# A minibinder against an Endozoicomonas pyridoxamine 5'-phosphate oxidase domain

The starting design was a helical minibinder of 67 residues, modelled with its third helix lying across its target, a pyridoxamine 5'-phosphate oxidase N-terminal domain-containing protein from Endozoicomonas.

Target sequence, possibly a single domain of the protein: MSNKTSASELLRENPYCVLSTCHANSPWITPLLYAYDEHWNLYWISSIKSHHSEFLSKNPNAVAIVYQEPDYGRETSALYIEGTVEICNDASSVMTALKHYSVRTESGFSNAPEDYLLDSPCRFYKLTTHKAQSLGEAQWDNNLLIDRRVEVEIP

Starting binder: DQEIIEESFAKIKKHIKDDDPEEAIKILIKLKKNKDLTELQKEKIKVIFEIVAIMFGLEDEIKKAMN

The two are predicted to dock like this:
Amino acid sequence: MSNKTSASELLRENPYCVLSTCHANSPWITPLLYAYDEHWNLYWISSIKSHHSEFLSKNPNAVAIVYQEPDYGRETSALYIEGTVEICNDASSVMTALKHYSVRTESGFSNAPEDYLLDSPCRFYKLTTHKAQSLGEAQWDNNLLIDRRVEVEIP
Amino acid sequence: DQEIIEESFAKIKKHIKDDDPEEAIKILIKLKKNKDLTELQKEKIKVIFEIVAIMFGLEDEIKKAMN
Repeated sequence: MSNKTSASELLRENPYCVLSTCHANSPWITPLLYAYDEHWNLYWISSIKSHHSEFLSKNPNAVAIVYQEPDYGRETSALYIEGTVEICNDASSVMTALKHYSVRTESGFSNAPEDYLLDSPCRFYKLTTHKAQSLGEAQWDNNLLIDRRVEVEIP
Repeated sequence: DQEIIEESFAKIKKHIKDDDPEEAIKILIKLKKNKDLTELQKEKIKVIFEIVAIMFGLEDEIKKAMN
């Protein structure tokens, strides 16, 4: 049995991900405090003026990684999530995002859904996950031990 | 007066937080009639009615109140 952390454990134990965005052949990455739902969609709060939010307004395609460094007795583990990002623009979607977000943290955000709607500069974003991969067992390729990604089933 | 309107929004938020949708709805109905509302404030009132309806399962009551 591998000492790798499962996808579910990675999401549960690691509240920050790194989001990658791209616009006009220019990449951008940012760490985000995220929440997730039972289908591994991701939720976070950002200013609409943040660099990654402006990129997403031009190109909604994004990838994220939840990475766990090797530890004594544990191997490197990672979950790679690919999908499309939208602002949560109605009461129902914001309330869903708040439900998941409140599980991750108790402070530093408003619990009033109207604070994330209409002309608010701070919005909830949802990444709808289309594809997920994990870091698979290393394999030999031309006398080198190479890590590889393997697709995992989204729940 | 914009100060009164903002105080009403704050009271509504507090009542929602305190699990008191009836008082929130009463203040919303009164606020909706204020002649000094901006268009954005009118939209905010509609959104808050929707939040109360969903959060507390009061869709039918809210639909009547928004009549």

The site comprised two helical stretches of the target, one bearing A91 and M95 and the other P113 to D115, together with the loop residues A112, L118 and D119. Along the binder's third helix, L40 met D119, while E43, K44 and V47 gathered around L118. Further on, I48 lay against E114, I51 against P113 and E114, E50 against A91, I54 against M95, and M55 against M95 and P113. From the binder's first helix, K13 touched A112 and formed a salt bridge with D115.

All structures here were computed, and every gain or loss in binding is a prediction rather than a measurement. Each mutant was built on and compared with the baseline, the best design up to that point.

## K13H/E43Q

The calculation disfavored K13H/E43Q. The binder's H13 still touched the target's A112 but lost the salt bridge to D115, as might be expected of a shorter, mostly uncharged side chain. Q43 kept glutamate's contact with the target's L118, while the binder's M55 slipped off P113. The missing salt bridge was the likeliest cost, though the two changes were not separated.

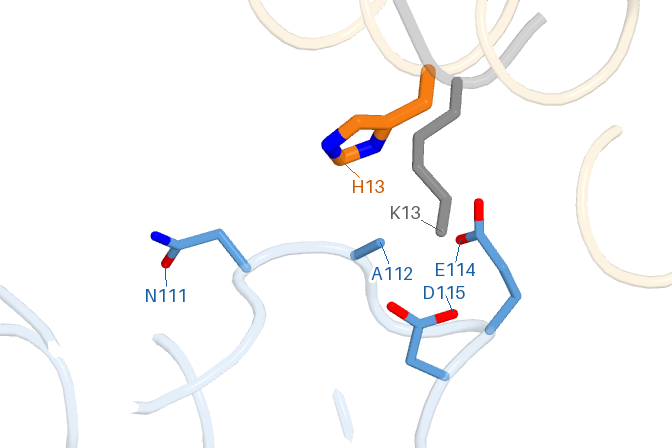
K13H beside the target's A112, E114 and D115, with the old side chain in gray, the new one in orange and target residues in blue. Here and below, any dashes link polar atoms that lie close in one sampled model; the text goes by what most predictions agree on, which may be fewer bonds.

## E50M

E50M was strongly disfavored. The binder's E50 had rested against the target's A91, and with methionine there the complex could no longer be modelled reliably. A greasy side chain beside an alanine looks reasonable, so that contact does not explain the result.

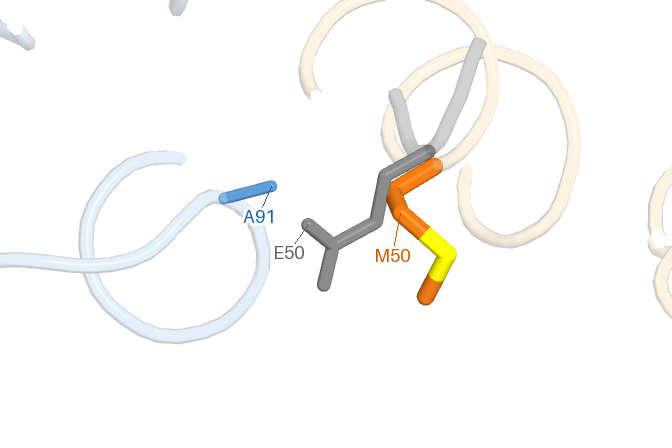
E50M near the target's A91.

## L40Q/I48F/E50R/I51L

The calculation also strongly disfavored L40Q/I48F/E50R/I51L. These third-helix positions had touched the target's D119 (from L40), E114 (from I48), A91 (from E50), and P113 and E114 (from I51). No trustworthy arrangement emerged for the mutant, leaving no new contacts to read. Replacing E50 was suspect after the previous mutant, but any of the four changes could have contributed.

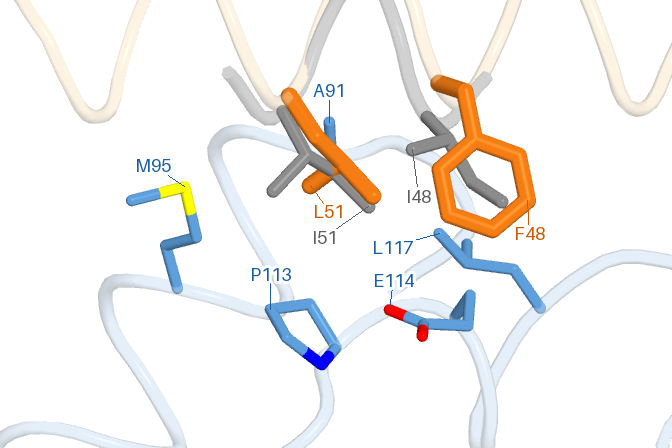
I51L and I48F with the target's A91, M95, P113, E114 and L117.

## I48F

On its own, I48F was favored by the calculation and became the baseline. The binder's F48 lay against the target's E114, as isoleucine had, and the broad ring may have covered the glutamate's methylene groups better. Elsewhere the binder's I54 gained a contact with A91 and its K13 left A112, suggesting a small resettling. Phenylalanine here was thus unlikely to have been the main problem in the previous mutant.

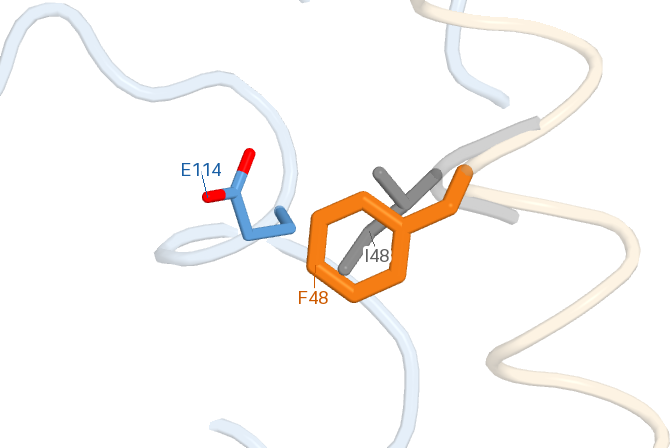
I48F next to the target's E114.

## K13R/I54E

K13R/I54E was disfavored relative to the new baseline. The binder's K13 had touched the target's E114 and paired with D115, whereas R13 formed salt bridges with both. At binder position 54, isoleucine had covered the target's A91, S92 and M95, and glutamate kept only S92 and M95. A carboxylate on this largely nonpolar patch may have cost more than the arginine returned.

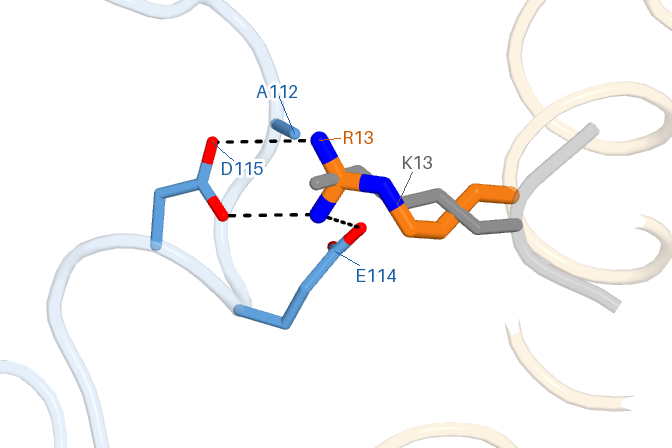
K13R with the target's A112, E114 and D115.

## L40V/E43A/F48I/M55L

For L40V/E43A/F48I/M55L, the calculation was strongly unfavorable. The binder's V40 only grazed the target's L118 and D119, where leucine had sat against D119, and L55 kept M95 but lost P113. A43 settled onto L118, which glutamate had only brushed in the baseline, and I48 still met E114. The binder's I54 lost A91 and S92, although its K13 regained A112. Undoing I48F probably explained part of the loss, with shorter reach at both ends of the helix perhaps adding to it.

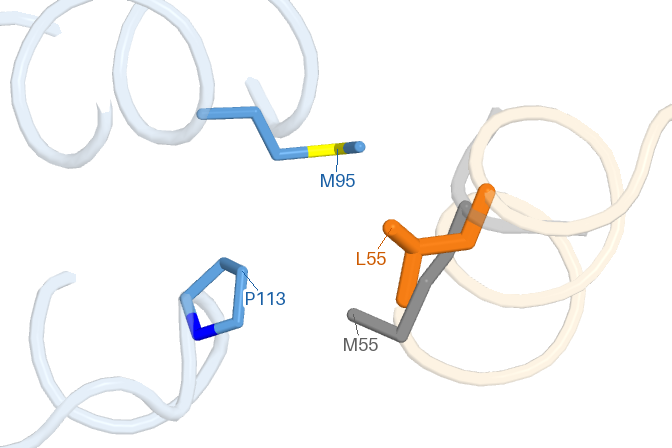
M55L beside the target's M95 and P113.

## L40A/E43V/E50Q/M55R

L40A/E43V/E50Q/M55R was heavily disfavored too. The binder's A40 made no lasting contact in place of leucine's with the target's D119, and R55 merely brushed M95, where methionine had lain against M95 and P113. V43 and Q50 stayed in faint contact with the target's L118 and A91 respectively, like the glutamates before them. The interface had thinned at both ends, but no single change could be blamed.

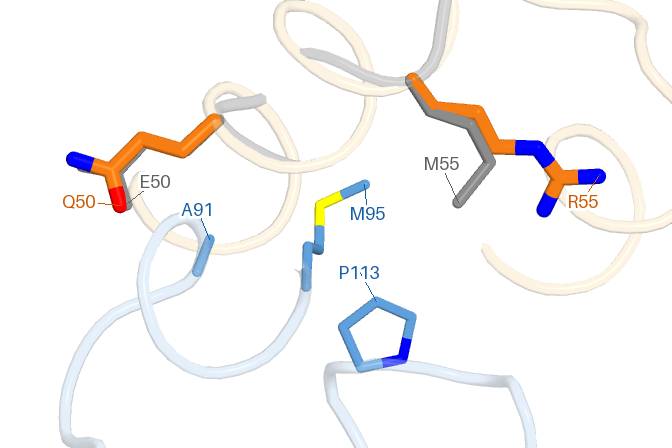
M55R and E50Q with the target's A91, M95 and P113.

## I54Y

The single change I54Y was strongly disfavored by the calculation. The binder's Y54 still met the target's S92 and M95 but, like glutamate earlier, gave up A91. This patch apparently suited a compact aliphatic side chain better than a long, rigid ring ending in a hydroxyl.

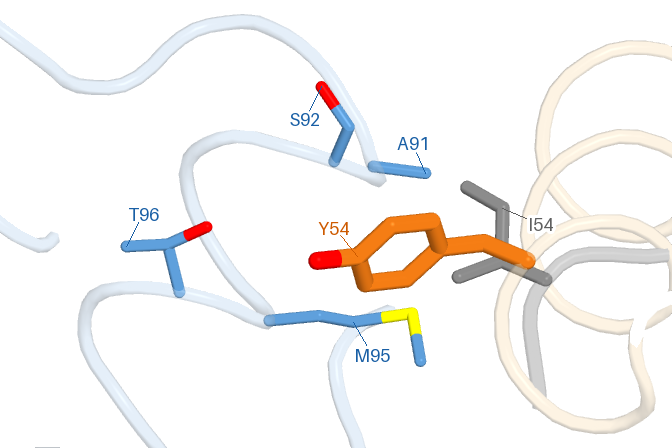
I54Y among the target's A91, S92, M95 and T96.

## K13R/V47L

The calculation favored K13R/V47L, and both changes were carried forward. The binder's R13 again bridged the target's E114 and D115, its broad guanidinium serving both carboxylates where lysine had paired only with D115. The binder's V47 had reached just L118, while the longer L47 spanned E114, L117 and L118. In addition, the binder's K44 gained a salt bridge with D119 and its I51 met M95. The credit could not be divided, but the result supported the idea that I54E had spoiled the earlier arginine mutant.

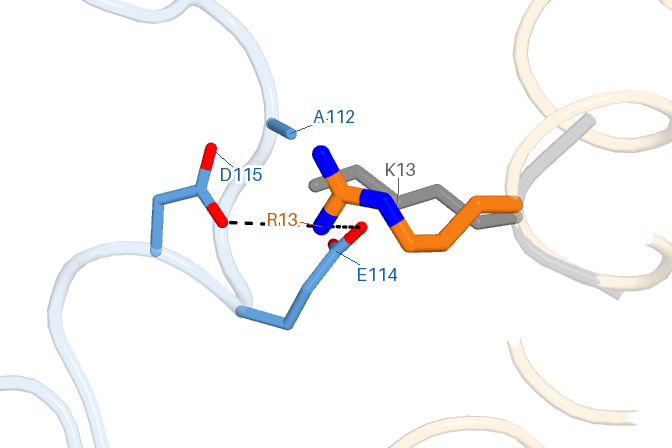
K13R alongside the target's A112, E114 and D115.

## K14Q/K35P/I45V/I62V

K14Q/K35P/I45V/I62V was neither favored nor disfavored, and the baseline stayed. These binder positions lay in the first helix, a loop, the third helix and the fourth helix, respectively. None made persistent contact with the target before or after, consistent with the neutral outcome.

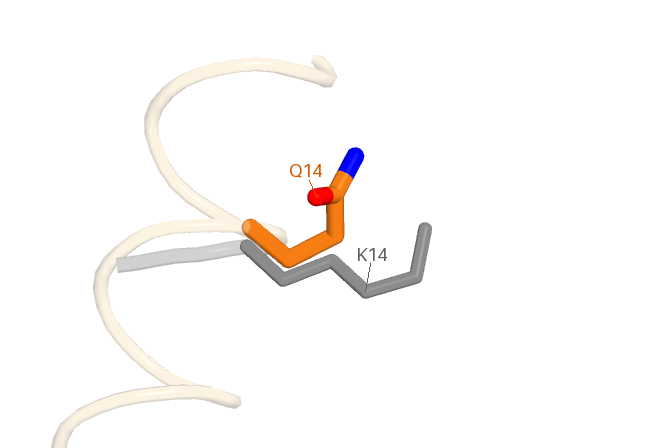
K14Q, with no target residue near enough to be drawn.

## E43M/I51F

E43M/I51F was sharply disfavored. The binder's M43 lay against the target's L118 as glutamate had. Its F51 kept P113 and E114, left M95, and reached A91 and L117, while L40 picked up L118. However, the salt bridges from the binder's R13 to D115 and from its K44 to D119 disappeared, and L47 lost E114. A bulky ring in the middle of the interface may have pried these neighbors away, though it was not tested apart from E43M.

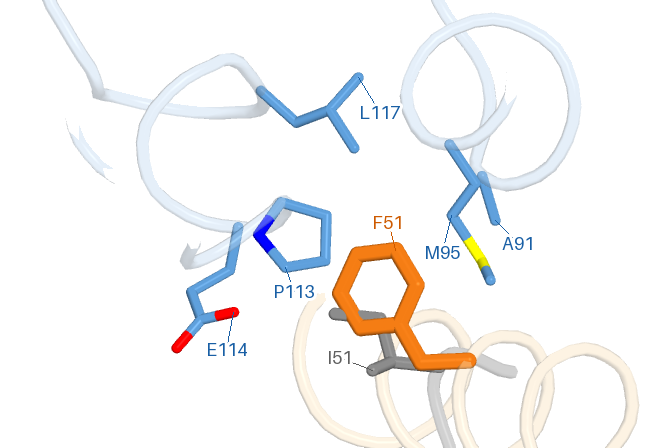
I51F amid the target's A91, M95, P113, E114 and L117.

## F9L/E43Q/I54L/M55K

F9L/E43Q/I54L/M55K was favored by the calculation and became the baseline. Binder position 9, in the first helix, had no regular target contact with either side chain. Q43 retained the target's L118, and L54 retained A91, S92 and M95. K55 only skimmed M95, giving up methionine's hold on M95 and P113. The binder's I51 also lost M95, and its R13 lay less closely against E114 while keeping both salt bridges.

The contacts did not explain the gain. Replacing a negative charge and adding a positive one may have suited this acidic site, but no change was isolated. Evidently methionine was not essential at binder position 55.

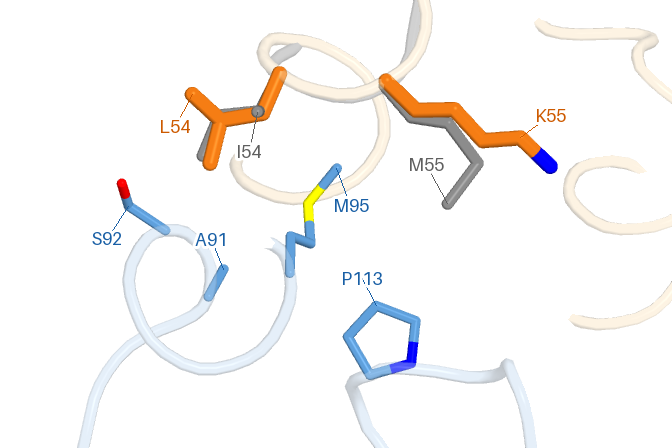
I54L and M55K with the target's A91, S92, M95 and P113.

## E6M

The calculation was indifferent to E6M, which was not kept. Neither glutamate nor methionine at this position in the binder's first helix engaged the target consistently, so the change had little to act on.

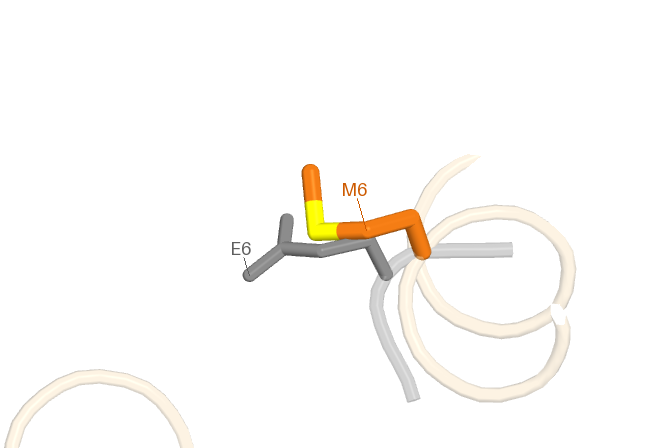
E6M, with no target residue within drawing range.

## R13M/L40V

R13M/L40V was strongly disfavored, and the binder shifted on the target. Its M13 touched the target's E114 but could not replace arginine's salt bridges to E114 and D115, and V40 lost leucine's contact with D119. In the new position, the binder's K17 paired with D115, its L47 traded E114 for D90, its F48 traded E114 for L118, and its Q43 left L118. Together, R13 and L40 seemed to have held the helices in register.

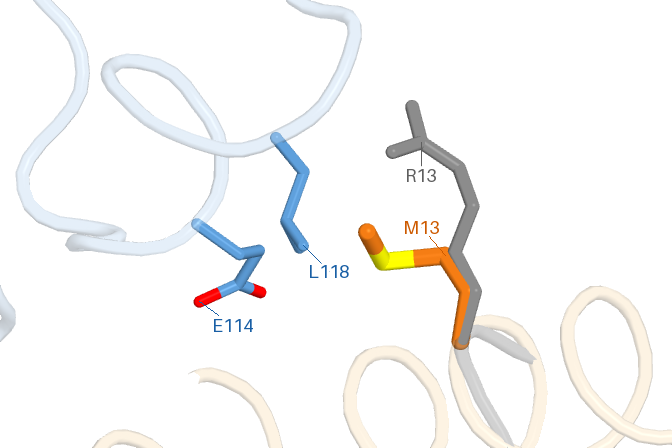
R13M with the target's E114 and L118, the old binder superposed on the new pose.

## L47S/E50K

The calculation strongly disfavored L47S/E50K. In the baseline, the binder's L47 reached the target's A91, E114, L117 and L118, whereas the small, polar serine only grazed L117 and L118. K50 made firmer contact with A91 than glutamate had, without rescuing the mutant. Lost hydrophobic packing was a plausible cause, but so was the loss of E50, whose replacement had been costly by itself.

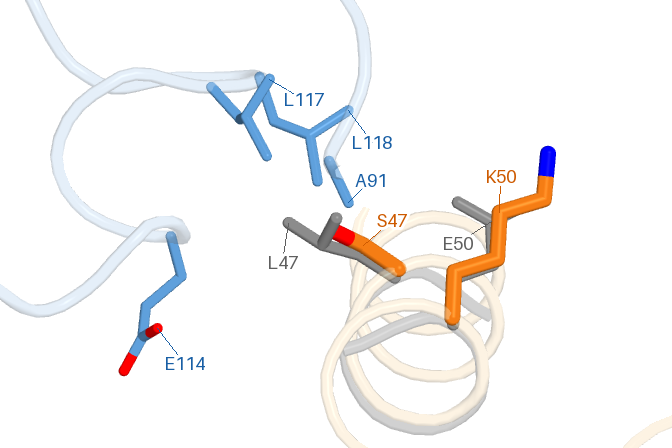
L47S and E50K with the target's A91, E114, L117 and L118.

## R13E

R13E was strongly disfavored. The binder's E13 still touched the target's E114, but a carboxylate now sat close to both E114 and D115 where arginine had bridged them. This lone change pointed directly to charge, with attraction apparently replaced by repulsion.

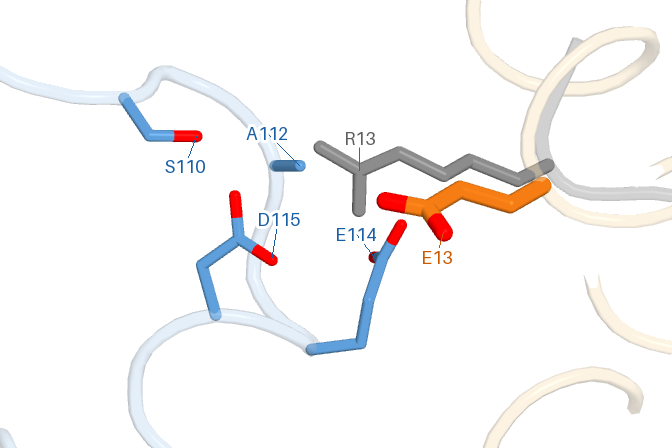
R13E near the target's S110, A112, E114 and D115.

## The final design and what the target wants

The best design was the F9L/E43Q/I54L/M55K mutant, which also carried I48F and K13R/V47L. The calculation favored it strongly over the start and modelled its interface with confidence.

Final binder: DQEIIEESLAKIRKHIKDDDPEEAIKILIKLKKNKDLTELQKQKIKLFFEIVALKFGLEDEIKKAMN

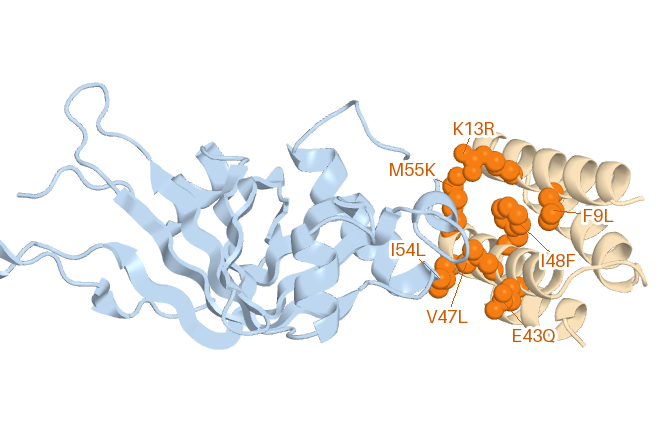
The final complex, with the target in pale blue, the binder in pale orange and side chains that differ from the start as orange spheres.

The predictions favor positive charge facing the target's acidic residues, with arginine at binder position 13 for E114 and D115, and K44 retained for D119. Between them they favor close nonpolar packing from the third helix: L47 against the target's L117 and L118, F48 over E114, I51 on P113 and E114, and leucine or isoleucine at 54 across A91, S92 and M95. Binder positions 43 and 55 accepted glutamine and lysine, and the changes tried only away from the interface made little difference.

The predictions argue most clearly against an acid at binder position 13 and tyrosine at 54. Less directly, they discourage an uncharged residue at 13, serine at 47, phenylalanine at 51 and glutamate at 54. They also favor keeping the binder's L40 and E50, since every mutant that replaced either was strongly disfavored, although L40 was never changed alone and E50's light contact with the target's A91 did not explain its apparent importance.